Mutating a nanobody against a DinB-like protein

The target was a DinB-like domain-containing protein from Acidobacteriota.

Target sequence: MLLFSIEFKWRRDVSEAAYIADELREIHEGNAWHGPSLREALDGITAEQAAARAIESAHSIWEIVGHITGWENVFSLRLEGTQTKAPDEDFPPVHKVSEEDWKQALAELDGTHARLLKVIASLSDAKLDEMIAGTGYSVRYLLHGIVRHHVYHAGQIVLLRKALLSEEPAGD

Starting nanobody, numbered sequentially along its chain: QVQLVESGGGLVQAGGSLRLSCAASGSDKSFYLWGWYRQAPGKQRELVAAITSRGNIGYADSVKGRFTLSRDNAKNTVYLQMNSLKPEDTAVYYCNVDSGGDYWGQGTQVTVSS

All structures and binding outcomes described here were estimated by computation, and none was measured.

The first design carried Y32I/D102E, in CDR1 and CDR3 of the nanobody. When it was modeled, the complex was greatly stabilized. Y32 had rested against target E108, G111 and T112, whereas I32 lay against G111, T112 and R115. A glycine leaves a shallow spot on a helix, which a compact aliphatic side chain may fit well. The longer acid at binder position 102 kept the salt bridges to target R115 and K118. Neither mutation could be credited alone, and both entered the template, the best design so far and the basis for the next.

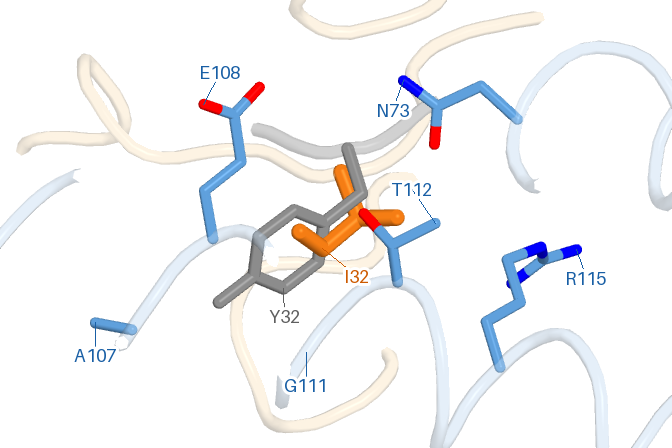
Y32I beside target E108, G111, T112 and R115, with the old side chain in gray, the new one in orange and target residues in blue. Throughout, dashed lines are the polar contacts of just the one model drawn; only those that persist from model to model count as bonds in the text.

The I32K/N56D variant showed greatly reduced predicted binding. It could not be placed reliably on the target, so only the old contacts offered clues. I32K put a positive charge near target R115. N56, in CDR2, had touched target V74 and hydrogen bonded to the backbone of K85 and A86, and aspartate lacks its amide donor. Either change could have been harmful, and neither was kept.

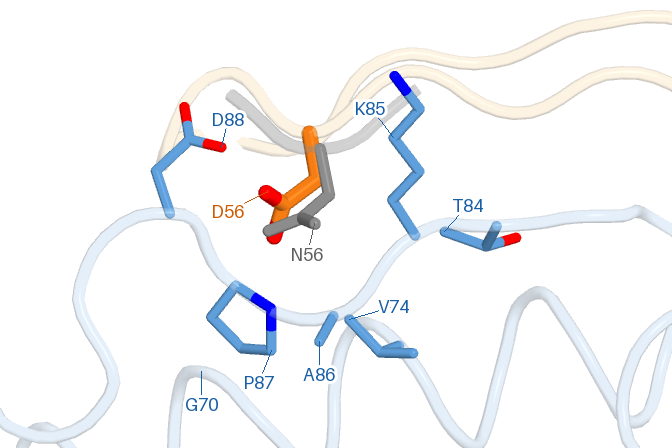
N56D laid onto the template's pose, near target V74, K85 and A86.

The expected effect of S30K/G58V/Y59L on affinity was strongly detrimental, and again no dependable binding geometry emerged. In the template, S30 of CDR1 had no lasting contact, G58 of CDR2 grazed target L77 and the T82 to T84 loop, and binder Y59 made a main-chain hydrogen bond with target Q83. Leucine can make that bond too, but a branched valine next door may have held the backbones apart. The template stood.

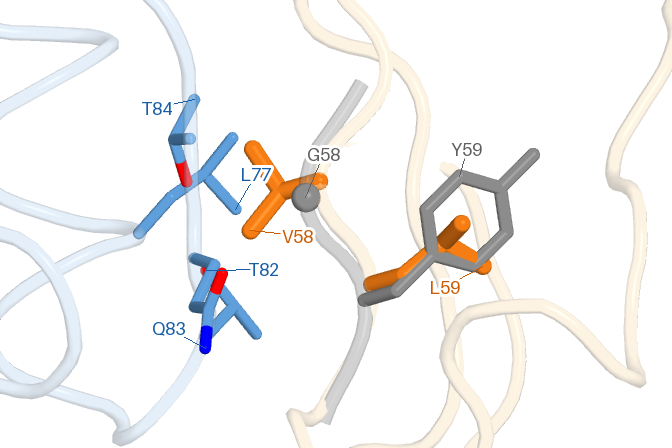
G58V/Y59L superimposed on the template's pose, with target L77, T82, Q83 and T84.

The CDR1 variant S30P/L33F was predicted to bind more tightly than the template. Proline gave position 30 a contact with target Q104 and may also have stiffened the loop. L33 had touched target L77 and R115, while F33 kept only R115, whose flat, charged end is a good partner for an aromatic ring. Hydrogen bonds shifted elsewhere: binder N96 gained one to target R115, and binder N56 replaced S53 in bonding to target N73. The pair was carried forward.

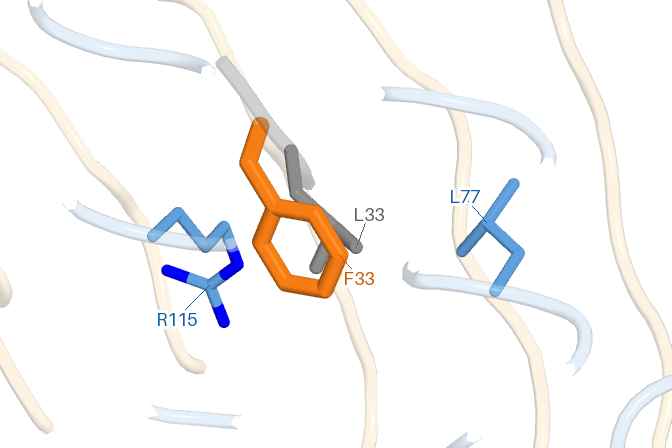
L33F with target L77 and R115.

The computed binding call for S53T/I57V/G58N, all in CDR2, was a large loss. T53 traded serine's hydrogen bond to target E108 for one to N73, and V57 gave up the faint contacts of isoleucine. N58 pressed against target L77 and T84, while framework residue L47 of the binder came away from target E80 and T82. A side chain at position 58 may therefore have gained local contact at the expense of the wider fit. The design was discarded.

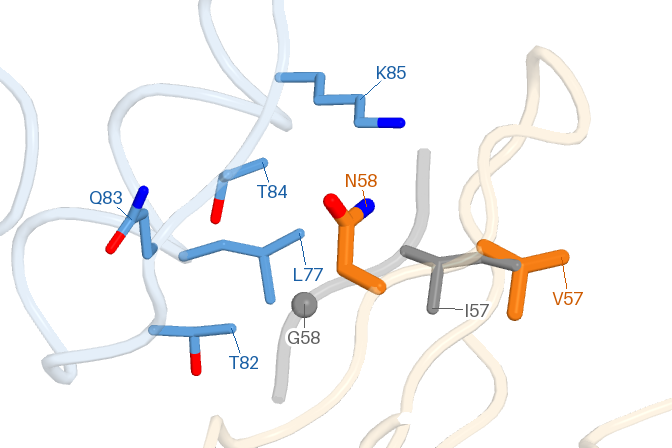
G58N/I57V near target L77 and T82 to K85.

Per the model, I32Y/R54N/E102D probably left recognition of the target intact. Y32 added target A107 to the E108 and G111 contacts that isoleucine made in this template. In CDR2, R54N exchanged a salt bridge with target E108 for packing and a hydrogen bond with N73, and binder D102 still paired with target R115 and K118. Gains and losses may have balanced, and the template was unchanged.

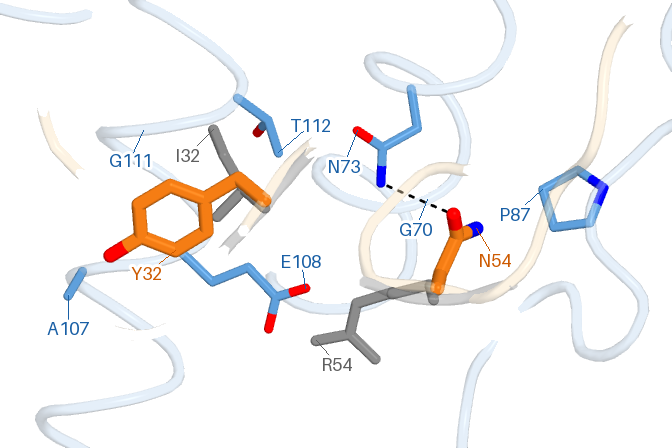
R54N/I32Y with target N73, A107, E108 and G111.

When F33L/G58P was modeled, the complex was severely destabilized. L33 still touched target R115 and P58 met target L77, but the nanobody shifted, and its framework residues Y37 and L47 lost their packing against target E80. Proline adds bulk and forbids many backbone conformations open to glycine, which could explain the movement, although removing the ring at position 33 may have contributed. Both mutations were dropped.

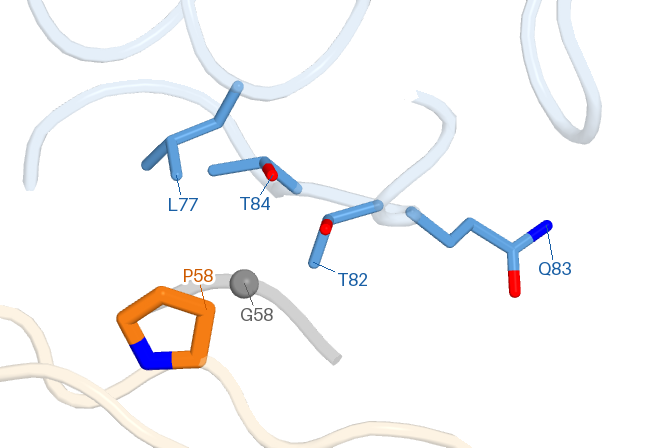
G58P beside target L77, T82, Q83 and T84.

The T52I/E102D variant showed much weaker computed binding and was set aside. In CDR2, I52 lay against target N73 and L77 as threonine had, but lacked the hydroxyl that bonded to N73. Binder N56 lost its contact with target V74, and binder D102 merely brushed target K118, with no salt bridges. Both E102D and loss of the T52 hydrogen bond had been tolerated in I32Y/R54N/E102D, so the larger size of isoleucine was a plausible cause.

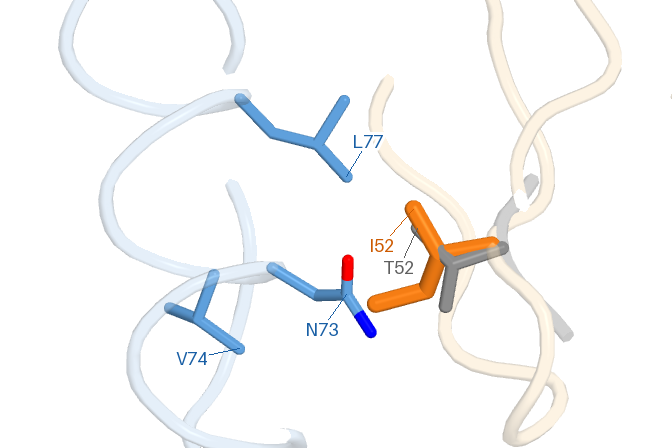
T52I with target N73, V74 and L77.

The predicted effect of R54N/G101D/E102D on affinity was beneficial. R54 had reached target T69 and E108, whereas the shorter N54 settled against target G70 and N73 and hydrogen bonded to the latter. In CDR1, P30 gained contacts with target A107 and E108, and I32 with target T112. Binder position 101 had no persistent contact before or after, and D102 kept only the salt bridge to target K118. Closer packing may have outweighed the lost charge pairs, though no mutation was tested alone. This design became the template.

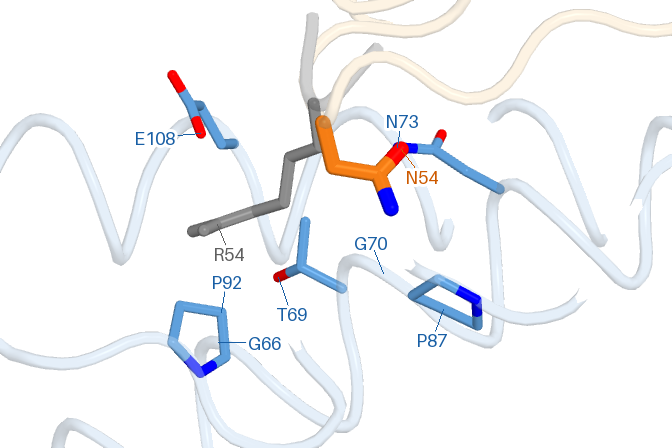
R54N among target T69, G70, N73 and E108.

The I32Y/F33L variant, which restored two starting residues, was expected to bind far less tightly than the template. I32 had spanned target E108, G111, T112 and R115, but Y32 touched only G111. L33 stayed on target R115, while binder P30 lost its hold on target Q104, A107 and E108. Together the mutations seemed to loosen CDR1 from the helix. Tyrosine had been tolerated beside F33 in an earlier design, so its cost may depend on its neighbors. I32 and F33 were retained.

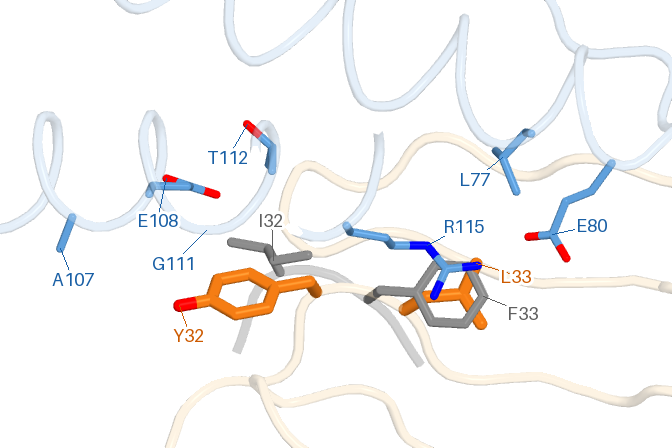
I32Y/F33L facing target E108, G111, T112 and R115.

For F33D/Y59Q, the computed call was a large loss of binding, and no trustworthy complex was obtained. Aspartate might have paired with target R115, but it removed the broad surface that phenylalanine had laid against that residue, and a carboxylate is costly to bury. Y59 had bonded to target Q83 through its backbone, so that contact said little about the role of its side chain. The template was kept.

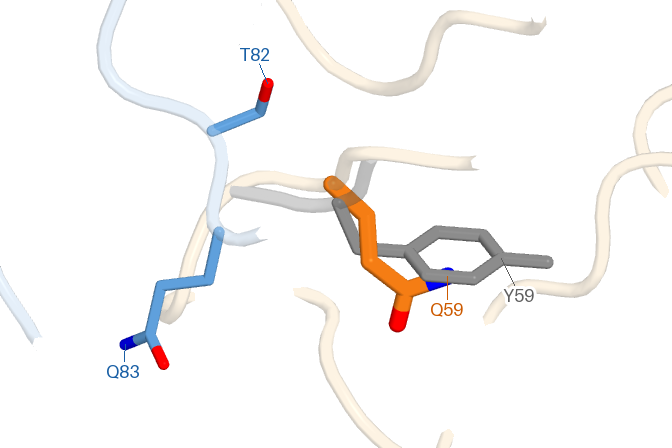
Y59Q placed on the template's pose, beside target T82 and Q83.

According to the model, I32V/G100E probably made little difference to recognition. The smaller valine kept target E108 and G111 but no longer reached T112 or R115, which suggested that those contacts were dispensable here. In CDR3, G100 had skimmed target G111, A114 and K118, and E100 only skimmed A114, forming no salt bridge. Neither mutation was adopted.

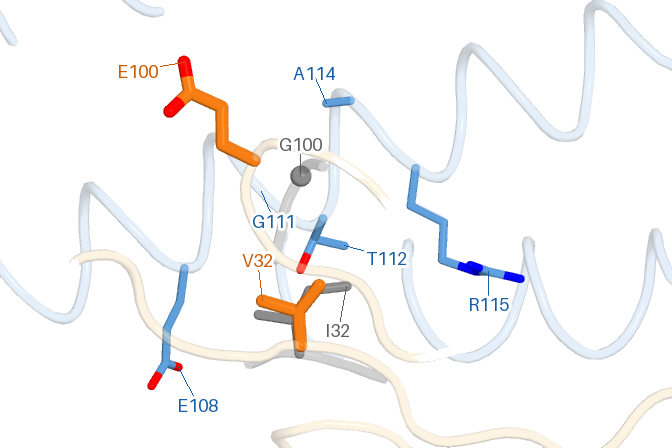
I32V/G100E along target E108, G111, T112, A114 and R115.

When the CDR3 pair D98S/D102K was modeled, the stability of the complex was essentially unaffected. D98 had formed salt bridges with target R115 and K118, and D102 with K118. Afterward S98 hardly reached R115, K102 simply lay against K118, and binder N96 lost its hydrogen bond to R115. The contacts did not explain why this cost so little, although exposed salt bridges often yield little because water competes for the charges. The template stayed as it was.

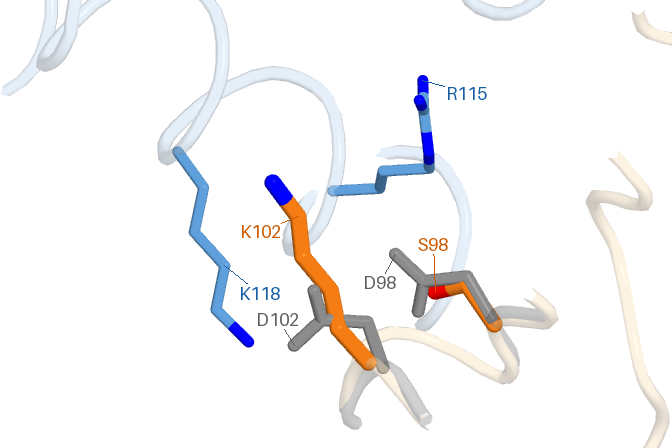
D98S/D102K with target R115 and K118.

The G58Y/D102A variant showed sharply reduced binding in the prediction and was rejected. Y58 lay against target L77 and T84, but binder Y37 and L47 lost their packing on target E80. A102 could not keep the salt bridge to target K118. Since the preceding design had shed that bridge harmlessly, the likelier cause was crowding at position 58, where valine, asparagine and proline had also accompanied large losses.

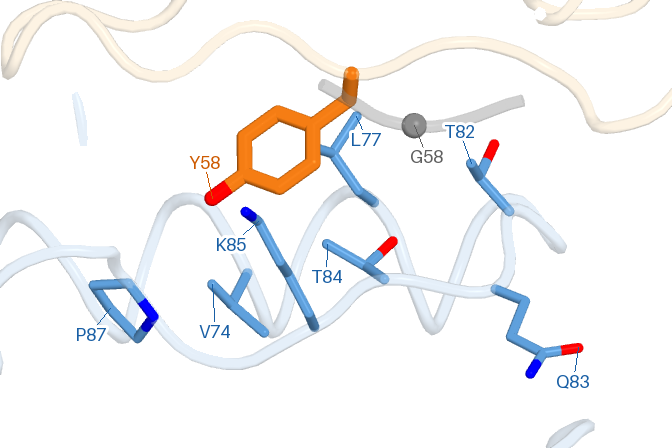
G58Y near target L77, T82, Q83 and T84.

The modeled effect of I32L/N56Y on affinity was highly detrimental. Leucine, though an isomer of isoleucine, retained only the contact with target G111. Y56 touched target V74 and P87 but lacked the hydrogen bonds that asparagine made to target T84 and the K85 backbone. Nearby, binder S53 lost its bond to target N73. Poorer fit in either CDR could have been responsible, and neither mutation was kept.

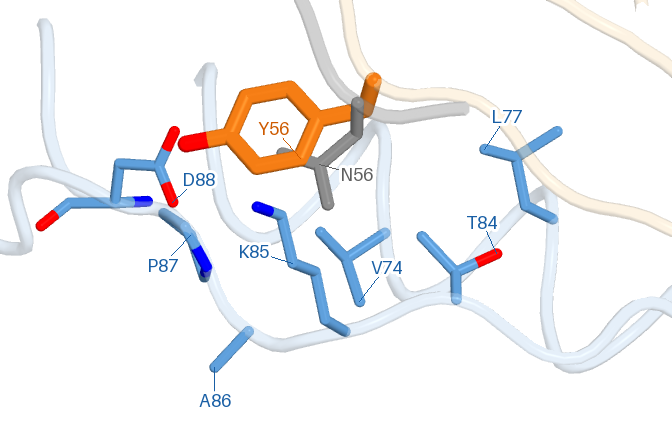
N56Y with target V74, T84, K85 and P87.

The F33D/I57H/Y59H variant was expected to bind far more weakly than the template, and its position on the target was uncertain. In the template, I57 and Y59 had used their backbones to bond with target T84 and Q83, and two histidines could have disturbed that stretch of CDR2. However, F33D had also accompanied an unreliable complex before, so replacing the ring beside target R115 with an acid was a reasonable suspect. None of the three mutations was retained.

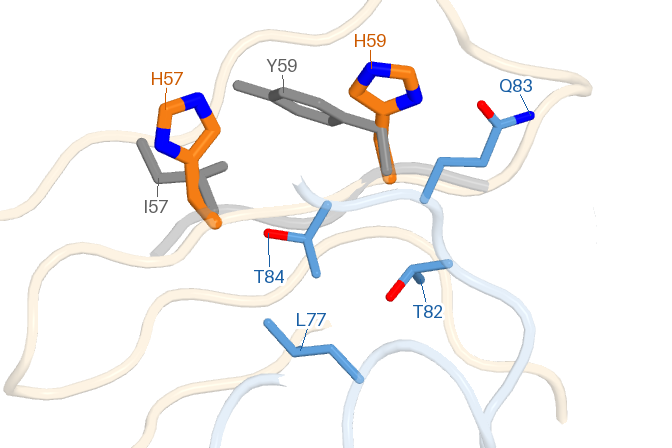
I57H/Y59H overlaid on the template's pose, near target L77, T82, Q83 and T84.

The predicted binding call for N56Y/Y59Q was a large loss, and the template was kept. Q59 preserved the backbone hydrogen bond with target Q83. Y56 spread over target G70, N73, V74 and P87, again without asparagine's hydrogen bonds, while binder T52 lost target L77 and binder S53 lost its bond to target N73. The similar result with different partner mutations suggested that a large ring was a poor substitute for the small amide at position 56, although Y59Q had also appeared in an earlier loss.

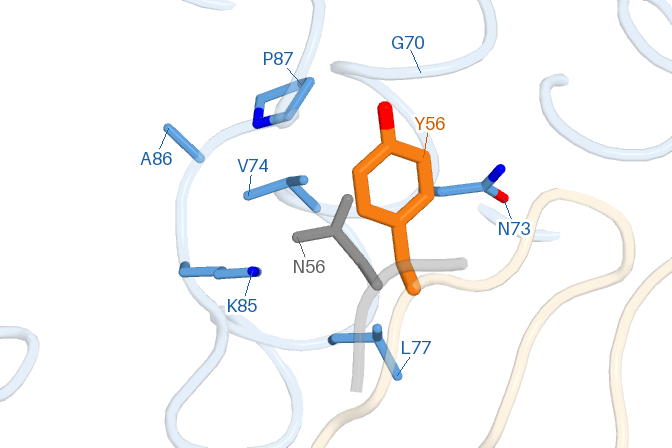
N56Y among target G70, N73, V74 and P87.

The best design overall was the template produced by R54N/G101D/E102D. It differed from the starting nanobody by S30P/Y32I/L33F/R54N/G101D, position 102 having returned to aspartate. It was predicted to bind far better than the start, and its interface was modeled with confidence.

Final nanobody sequence: QVQLVESGGGLVQAGGSLRLSCAASGSDKPFIFWGWYRQAPGKQRELVAAITSNGNIGYADSVKGRFTLSRDNAKNTVYLQMNSLKPEDTAVYYCNVDSGDDYWGQGTQVTVSS

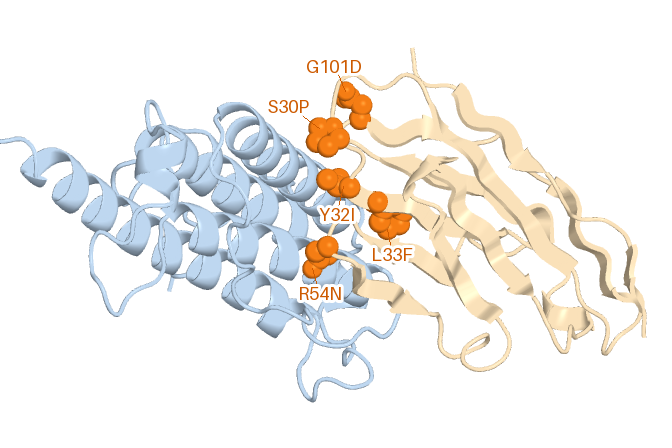
The whole final complex, with the target in pale blue, the nanobody in pale orange and the side chains that differ from the start as orange spheres.

Because mutations were always made in groups, the preferences at single positions remained inferences. In CDR1, the predictions favored close nonpolar packing along the target helix from Q104 to R115: proline at binder position 30, a beta-branched isoleucine or valine at 32 over target G111, and phenylalanine at 33 against target R115. In CDR2, they favored small polar side chains, with binder T52, S53 and N54 around target N73, and binder N56 bonding to target T84 and K85. Glycine at 58 appeared to let the neighboring backbone bond to target Q83 and T84 while framework Y37 and L47 stayed against target E80. The CDR3 acids at 98 and 102 formed salt bridges but could be replaced together at little predicted cost. The changes to avoid, on these predictions, were added bulk at binder position 52, a side chain at 58, tyrosine or aspartate at 56, and loss of the ring at 33. Lysine or leucine at 32 and replacements of I57 or Y59 also appeared only in much poorer designs, though always alongside another likely cause.